# Mutating a nanobody against a bacterial GIY-YIG domain-containing protein

Target: MGSNPTGVTMQGGTLYILQSQETKKFYVGSTVDLERRLADHKRGNTRTTRIHIPWFLVYTEMFASLKEARTRERQIKKWKSHLRVAEMIDCSAGRAAPTL

Starting nanobody, numbered sequentially along its chain: QVQLQESGGGLVQAGGSLKLSCTASGLTDKLDVVGWFRQIARKKREFVASIIVKYKQENYLDSVKGRFIISRDDAKNTLYLQMNSLKPEDTAVYYCAAGSGGGFGLNARNYEYWGQGTQVTVSS

Modelled complex:
């Protein structure tokens, strides 16, 4: 058994957050392949996001490994606070342009 | 840093079409998200559509999906909003917006660069 074709640490992990336009609820997940995972959500392959469509990708954080991304996912889920998640997203996008 | 300028607004009858343009200049290489918001008088700016640059994902307010098409011409640093089947309730000042901080939410606070706005008026 040789090394993994993609190599250890070649693919990191991505924490991502979706938001429902209809309900404003957040979905927090983590993955090694965000494009594939987003396609799964669109196809209805994830029970939680099959309802309250459409869901928008609103946030990502990248990590050196999936383990780190999953740790971050658990941290955010423990907040159990829509407001705290919303504030994190707003702060990460930068602030309003400076005033004159 | 980044400056945005909208054009293409105007008066149109219900059922008609308009195409808005937004030309970007400055340090546009770091933009993560570009999009359109609109403001009806005395209301907060409302998200209309966006493109997440890295993932090329288009997002639309549900009430405009199927009628509005967002697109981008990278060579011209120009963002477009094709607005079809316009309704009087689409009457608003439309703003081009862009962000560079890694968040791409529906909230206007996620966007740090804004144009001056272009008026779209849809008569019944």
């Amino acid at each position: 058994m040789g090394s993994n074709p993609t190599g250890v640490t070649m693919q990191g992990g991505t924490l991502y957050i979706l938001q429902s336009q209809e309900t404003k609820k957040f979905y927090v997940g983590s993955t090694v392949d965000l494009e594939r995972r987003l396609a799964d959500h669109k196809r209805g392959n994830t029970r939680t996001t099959r309802i309250h469509i459409p869901w928008f990708l609103v946030y990502t954080e990248m990590f050196a490994s999936l383990k780190e991304a999953r740790t971050r996912e658990r941290q955010i889920k423990k907040w159990k606070s829509h407001l705290r998640v919303a504030e994190m997203i707003d702060c990460s996008a930068g602030r309003a342009a400076p005033t004159l | 840093q980044v400056q945005l300028q909208e054009s293409g607004g105007g008066l149109v009858q219900a059922g008609g079409s308009l195409k808005l343009s937004c030309t970007a200049s400055g340090l546009t290489d770091k933009l993560d998200v570009v999009g359109w918001f609109r403001q009806i008088a005395r209301k907060k700016r409302e998200f209309v559509a966006s493109i997440i640059v890295k993932y090329k994902q288009e997002n639309y307010l549900d009430s405009v999906k199927g009628r509005f098409i967002i697109s981008r011409d990278d060579a011209k640093n120009t963002l477009y909003l094709q607005m079809n089947s316009l309704k009087p309730e689409d009457t608003a000042v439309y703003y081009c917006a862009a962000g560079s901080g890694g968040g791409f939410g529906l909230n206007a606070r996620n966007y740090e660069y804004w144009g001056q706005g272009t008026q779209v008026t849809v008569s019944s």

All structures and effects on binding described here are computed predictions, not laboratory measurements.

## 1. F104D

The binder's F104, in CDR3, packs against the target strand from L57 to T60 and pairs backbones with V58. Can aspartate do that job?

The mutant is a much poorer predicted binder, and the starting design remains the current lead. No reliable pose emerges, probably because a short, charged side chain cannot replace the ring's broad packing surface.

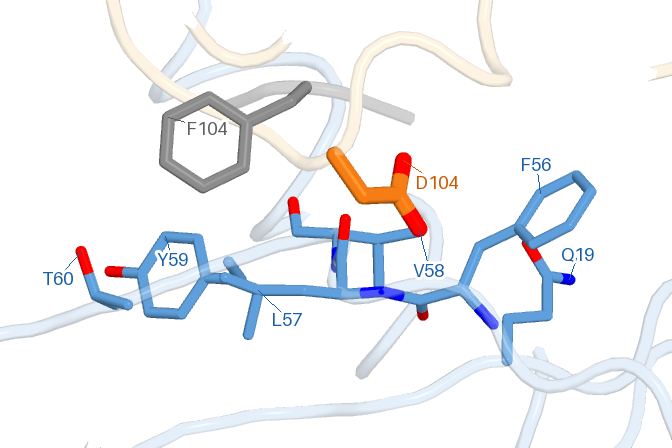
F104D overlaid on the earlier pose, with the old side chain gray, the new one orange, and target residues, including L57 to T60, blue. In every panel, a dashed line is a polar contact in that particular model; the text goes by what most predictions agree on, which may be fewer bonds.

## 2. G103A + E112Q

In CDR3, G103 grazes the target's V58, I89, S92 and A93, while E112 brushes A93 to R95. What do an added methyl and a neutralized charge bring?

They give a better predicted binder, which becomes the current lead. A103 packs against the target's I89 and A93, and Q112 rests on A93 and hydrogen-bonds to its backbone. Either may help by firming up a loose contact.

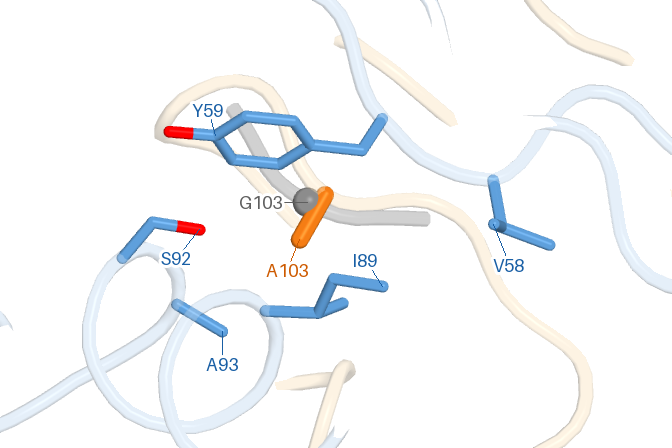
G103A near the target's V58, I89, S92 and A93.

## 3. G102N

The binder's G102 pairs backbones with the target's T60. Is there room for a side chain?

There is: this is a better predicted binder and the new current lead. N102 keeps the pairing, packs against the target's Y59 and T60, and adds a hydrogen bond to the T60 backbone. Its amide probably helps fasten CDR3 to the strand.

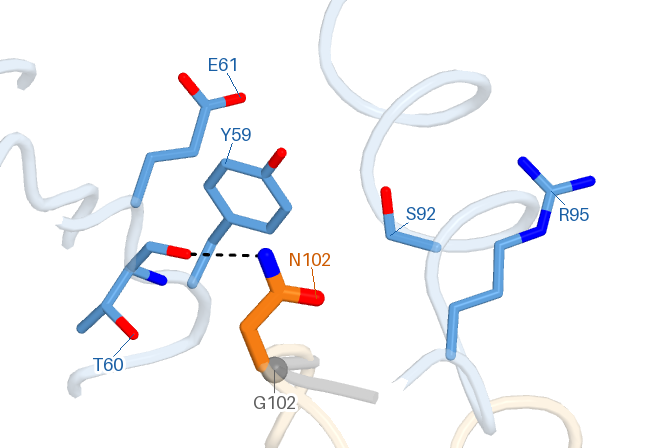
G102N beside the target's Y59, T60 and E61.

## 4. Y55R + N102H

Y55, in CDR2, lies against the target's L34, E35, L38 and L57, while N102 holds T60. Will arginine and histidine suit these sites?

The result is a far poorer predicted binder and is set aside. With no dependable pose, the cause is uncertain. Charge may be unwelcome among the leucines, or histidine may disturb the strand pairing.

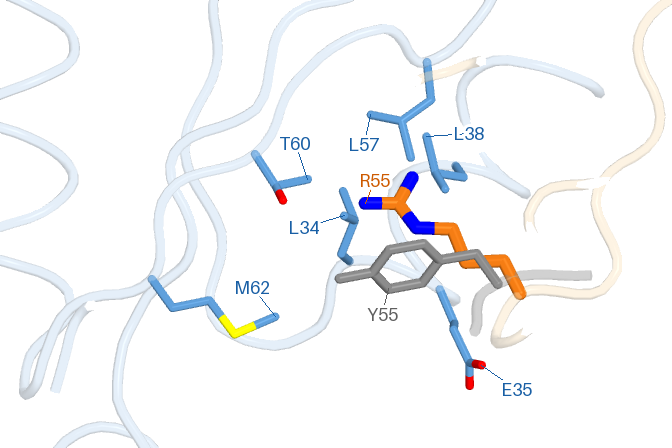
Y55R overlaid on the earlier pose, near the target's L34, E35, L38 and L57.

## 5. N102F + L106F

The binder's N102 meets the target's Y59 and T60, and L106, also in CDR3, leans on F56. How do aromatic rings fare here?

Together they make a poorer predicted binder, so the current lead stays. F102 touches the target's Y59, A96 and A97, and F106 extends to Q19 and Q21. Backbone pairing survives, but the amide's bond to T60 is gone, a loss that may outweigh the added packing.

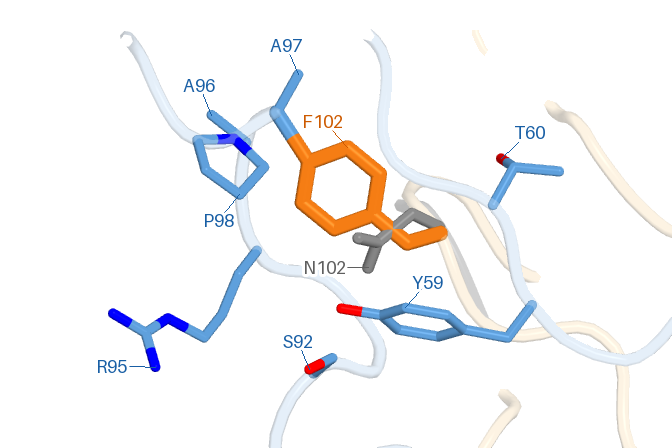
N102F near the target's Y59, T60, A96 and A97.

## 6. F104M + G105A

The binder's F104 covers the target's L57 to T60, and neighboring G105 skims V58. Is any hydrophobic pair enough?

This pair yields a much poorer predicted binder and is dropped. No convincing pose is found. Flexible methionine may be a weak substitute for a flat ring, or alanine may strain a loop that needs glycine.

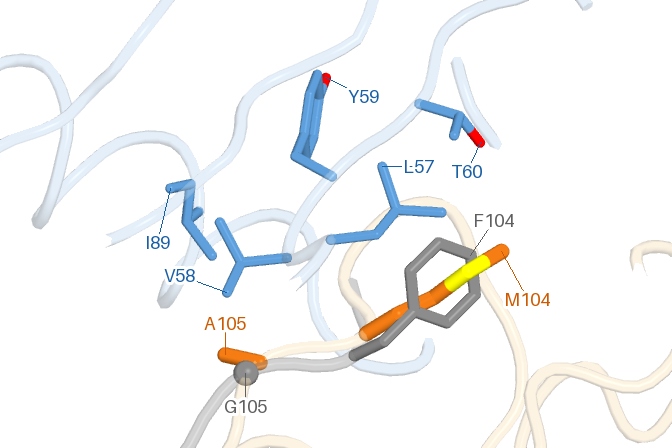
F104M and G105A beside the target's L57 to T60 and I89.

## 7. N102F + N107T

N102 bonds to the target's T60, while N107, further along CDR3, hydrogen-bonds to D90 on a target helix. What happens when both amides go?

The mutant is a far poorer predicted binder and goes no further. F102 retains backbone pairing and packs against the target's Y59, but T107 hardly reaches D90. The drop exceeds that of mutant 5, which shares N102F, hinting that the D90 bond matters, although position 106 differs too.

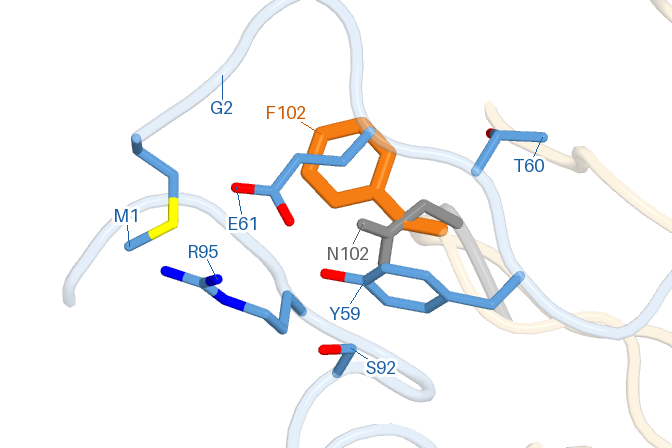
N102F beside the target's Y59, T60 and E61.

## 8. F104Y + L106F

The binder's F104 lies along the target's L57 to T60, and L106 touches F56. What comes of enlarging both?

A better predicted binder results and takes over as the current lead. Y104 preserves the ring's contacts and adds a hydrogen bond to the target's T60, while F106 spans Q19, Q21 and F56. The binder's N102 also gains a bond to the target's S92. Both mutations plausibly extend existing contacts, but their contributions cannot be separated.

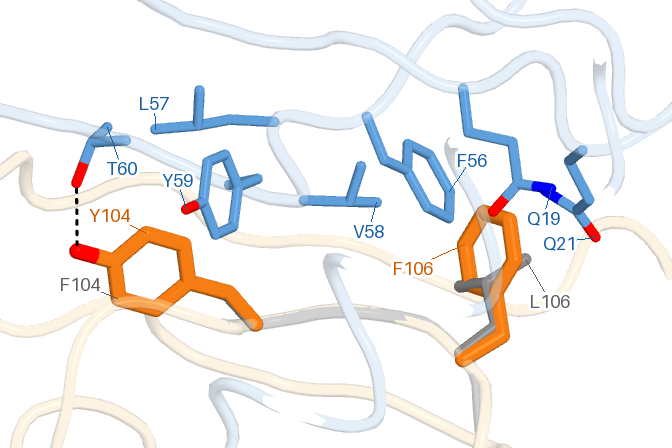
F104Y and L106F against the target's Q19, Q21 and F56 to T60.

## 9. G105S + R109E

In CDR3, G105 lightly touches the target's V58, and R109 hovers by D90 and A93. Do such faint contacts leave these positions free to change?

This mutant is a poorer predicted binder and is not kept. S105 only grazes the target's V58 and I89, E109 finds no lasting partner, and N102 loses its bond to S92. Glutamate may be repelled by D90, or serine may constrain the loop.

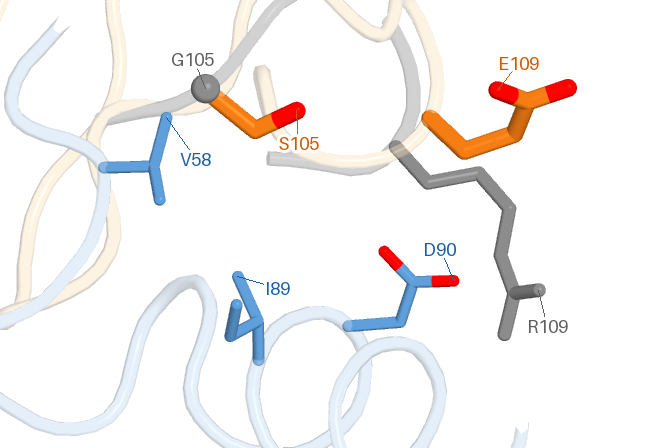
R109E and G105S near the target's V58, I89 and D90.

## 10. Y55N + S100L

The binder's Y55 packs against the target's L34, E35, L57 and T60, and S100, in CDR3, pairs backbones with G94. Can the first shrink while the second grows?

Out comes a much poorer predicted binder, leaving the current lead in place. N55 merely brushes the target's L38 and L57, and L100 makes no stable contact. Lost hydrophobic cover and lost backbone pairing could each contribute.

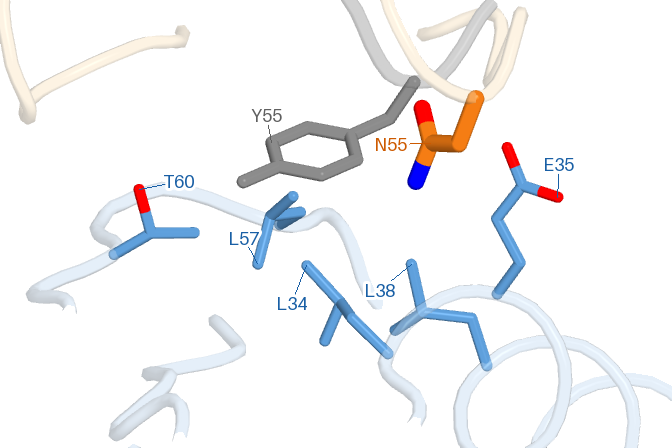
Y55N near the target's L34, E35, L38 and L57.

## 11. Y55H + Y104K

The binder's Y55 sits by the target's L34, E35, L57 and T60, and Y104 covers the strand around V58. Can histidine and lysine stand in?

They produce a far poorer predicted binder, which is discarded. H55 packs only against the target's L34 and E35. K104 still hydrogen-bonds to V58 and T60, but its packing shrinks to V58, and N102 loses bonds as well. Hydrogen bonds apparently cannot make up for the missing nonpolar surface.

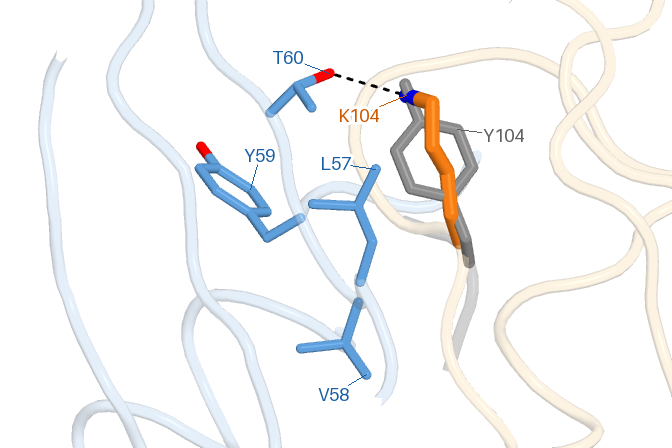
Y104K along the target's L57 to T60.

## 12. Q57L

The binder's Q57, in CDR2, touches the target's L38 and hydrogen-bonds to K42. Would leucine fit this leucine-rich area?

The mutant is neither a better nor a poorer predicted binder, so Q57 stays. The new leucine gives up both contacts and packs against the target's own L57, perhaps an even trade.

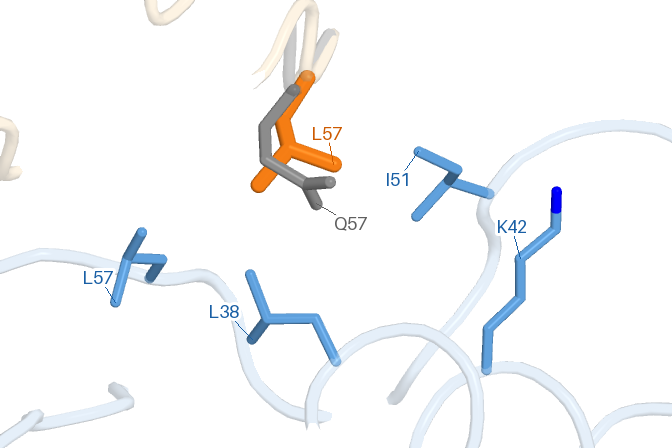
Q57L among the target's L38, K42, I51 and L57.

## 13. G99N

G99, in CDR3, has no consistent target contact. Does giving it a side chain matter?

Predicted binding is essentially unchanged, and the glycine is retained. N99 reaches the target's A93 while the binder's N102 lets go of S92, changes that may be minor or may cancel.

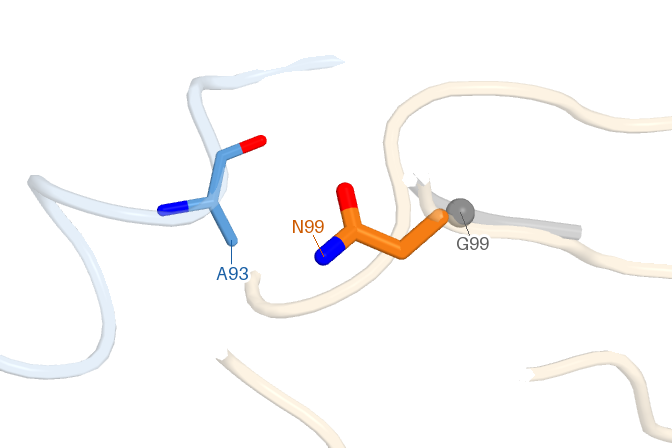
G99N beside the target's A93.

## 14. Y55L + F106L

The binder's Y55 contacts the target's L34, E35, L57 and T60, and F106 covers Q19, Q21 and F56. What if both become leucine?

The mutant is a comparable predicted binder and does not replace the current lead. L55 packs only against the target's E35, and L106 only against F56. The contacts do not explain this tolerance, but neither ring seems essential. Perhaps nonpolar character is what counts at 55.

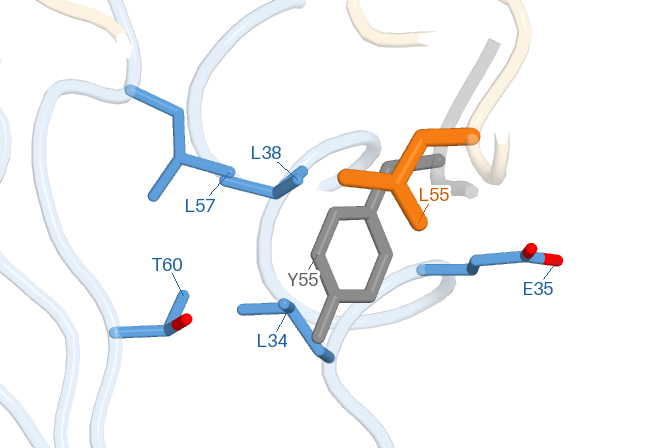
Y55L near the target's L34, E35, L38 and L57.

## 15. K30S + N110V

K30, in CDR1, stays clear of the target, while N110, in CDR3, hydrogen-bonds to the target's D90. How do serine and valine compare?

They make a better predicted binder, now the current lead. S30 makes no regular contact, and V110 trades the D90 bond for packing against A93. Valine may suit that small nonpolar surface, though an indirect effect of K30S remains possible.

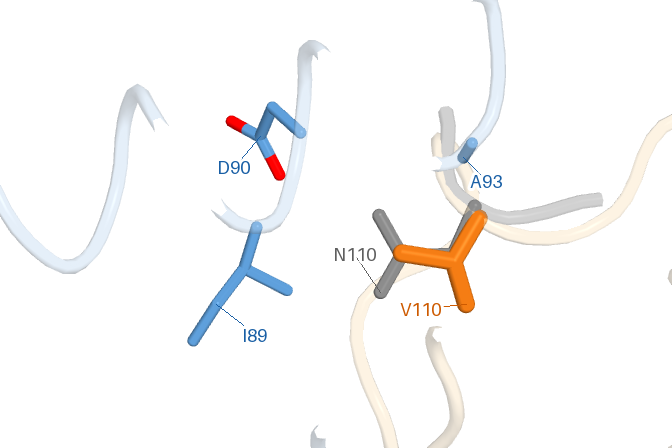
N110V near the target's I89, D90 and A93.

## 16. N102S + Y104F

The binder's N102 and Y104 both hydrogen-bond to the target's T60. Can smaller side chains serve?

The mutant is a poorer predicted binder, and the current lead stands. S102 and F104 keep their backbone pairing, but both side-chain bonds to T60 disappear, along with packing against it. That suggests T60 is worth gripping, without showing which mutation costs more.

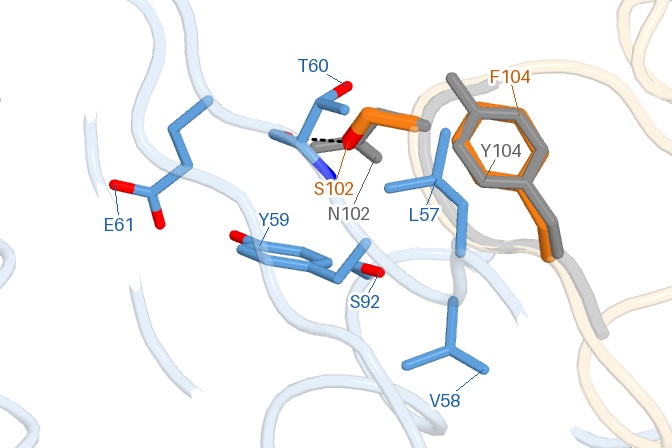
Y104F and N102S beside the target's L57 to E61.

## What the target wants

The best design overall is mutant 15, carrying K30S + G102N + G103A + F104Y + L106F + N110V + E112Q. It is a much better predicted binder than the starting design, with a confidently modelled interface.

Final sequence: QVQLQESGGGLVQAGGSLKLSCTASGLTDSLDVVGWFRQIARKKREFVASIIVKYKQENYLDSVKGRFIISRDDAKNTLYLQMNSLKPEDTAVYYCAAGSGNAYGFNARVYQYWGQGTQVTVSS

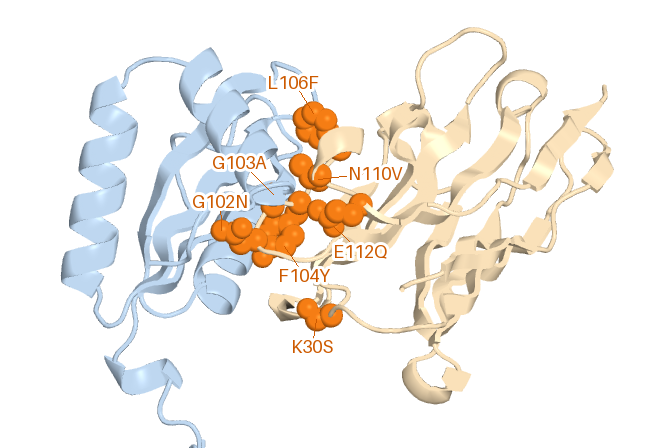
The final complex, with the target pale blue, the binder pale orange and the mutated side chains as orange spheres.

The predictions favor a CDR3 that pairs backbones with the target's V58 and T60. Binder position 104 wants an aromatic ring, with tyrosine also able to bond to T60, and 102 does best with asparagine. Around them, the binder's F47, N59 and F106 cover the target's F56, and leucine also appears acceptable at 106. Tyrosine, or possibly leucine, at 55 suits the patch around the target's L34 and L57.

At the target's D90 and A93, the favored arrangement is N107 for a hydrogen bond, R109 for the salt bridge seen in the final model, and small nonpolar side chains at 103 and 110.

The predictions argue most directly against aspartate at 104. Evidence from paired mutations also discourages lysine or methionine there, arginine, asparagine or histidine at 55, negative charge near the target's D90, and replacing the binder's S100, N102, G105 or N107.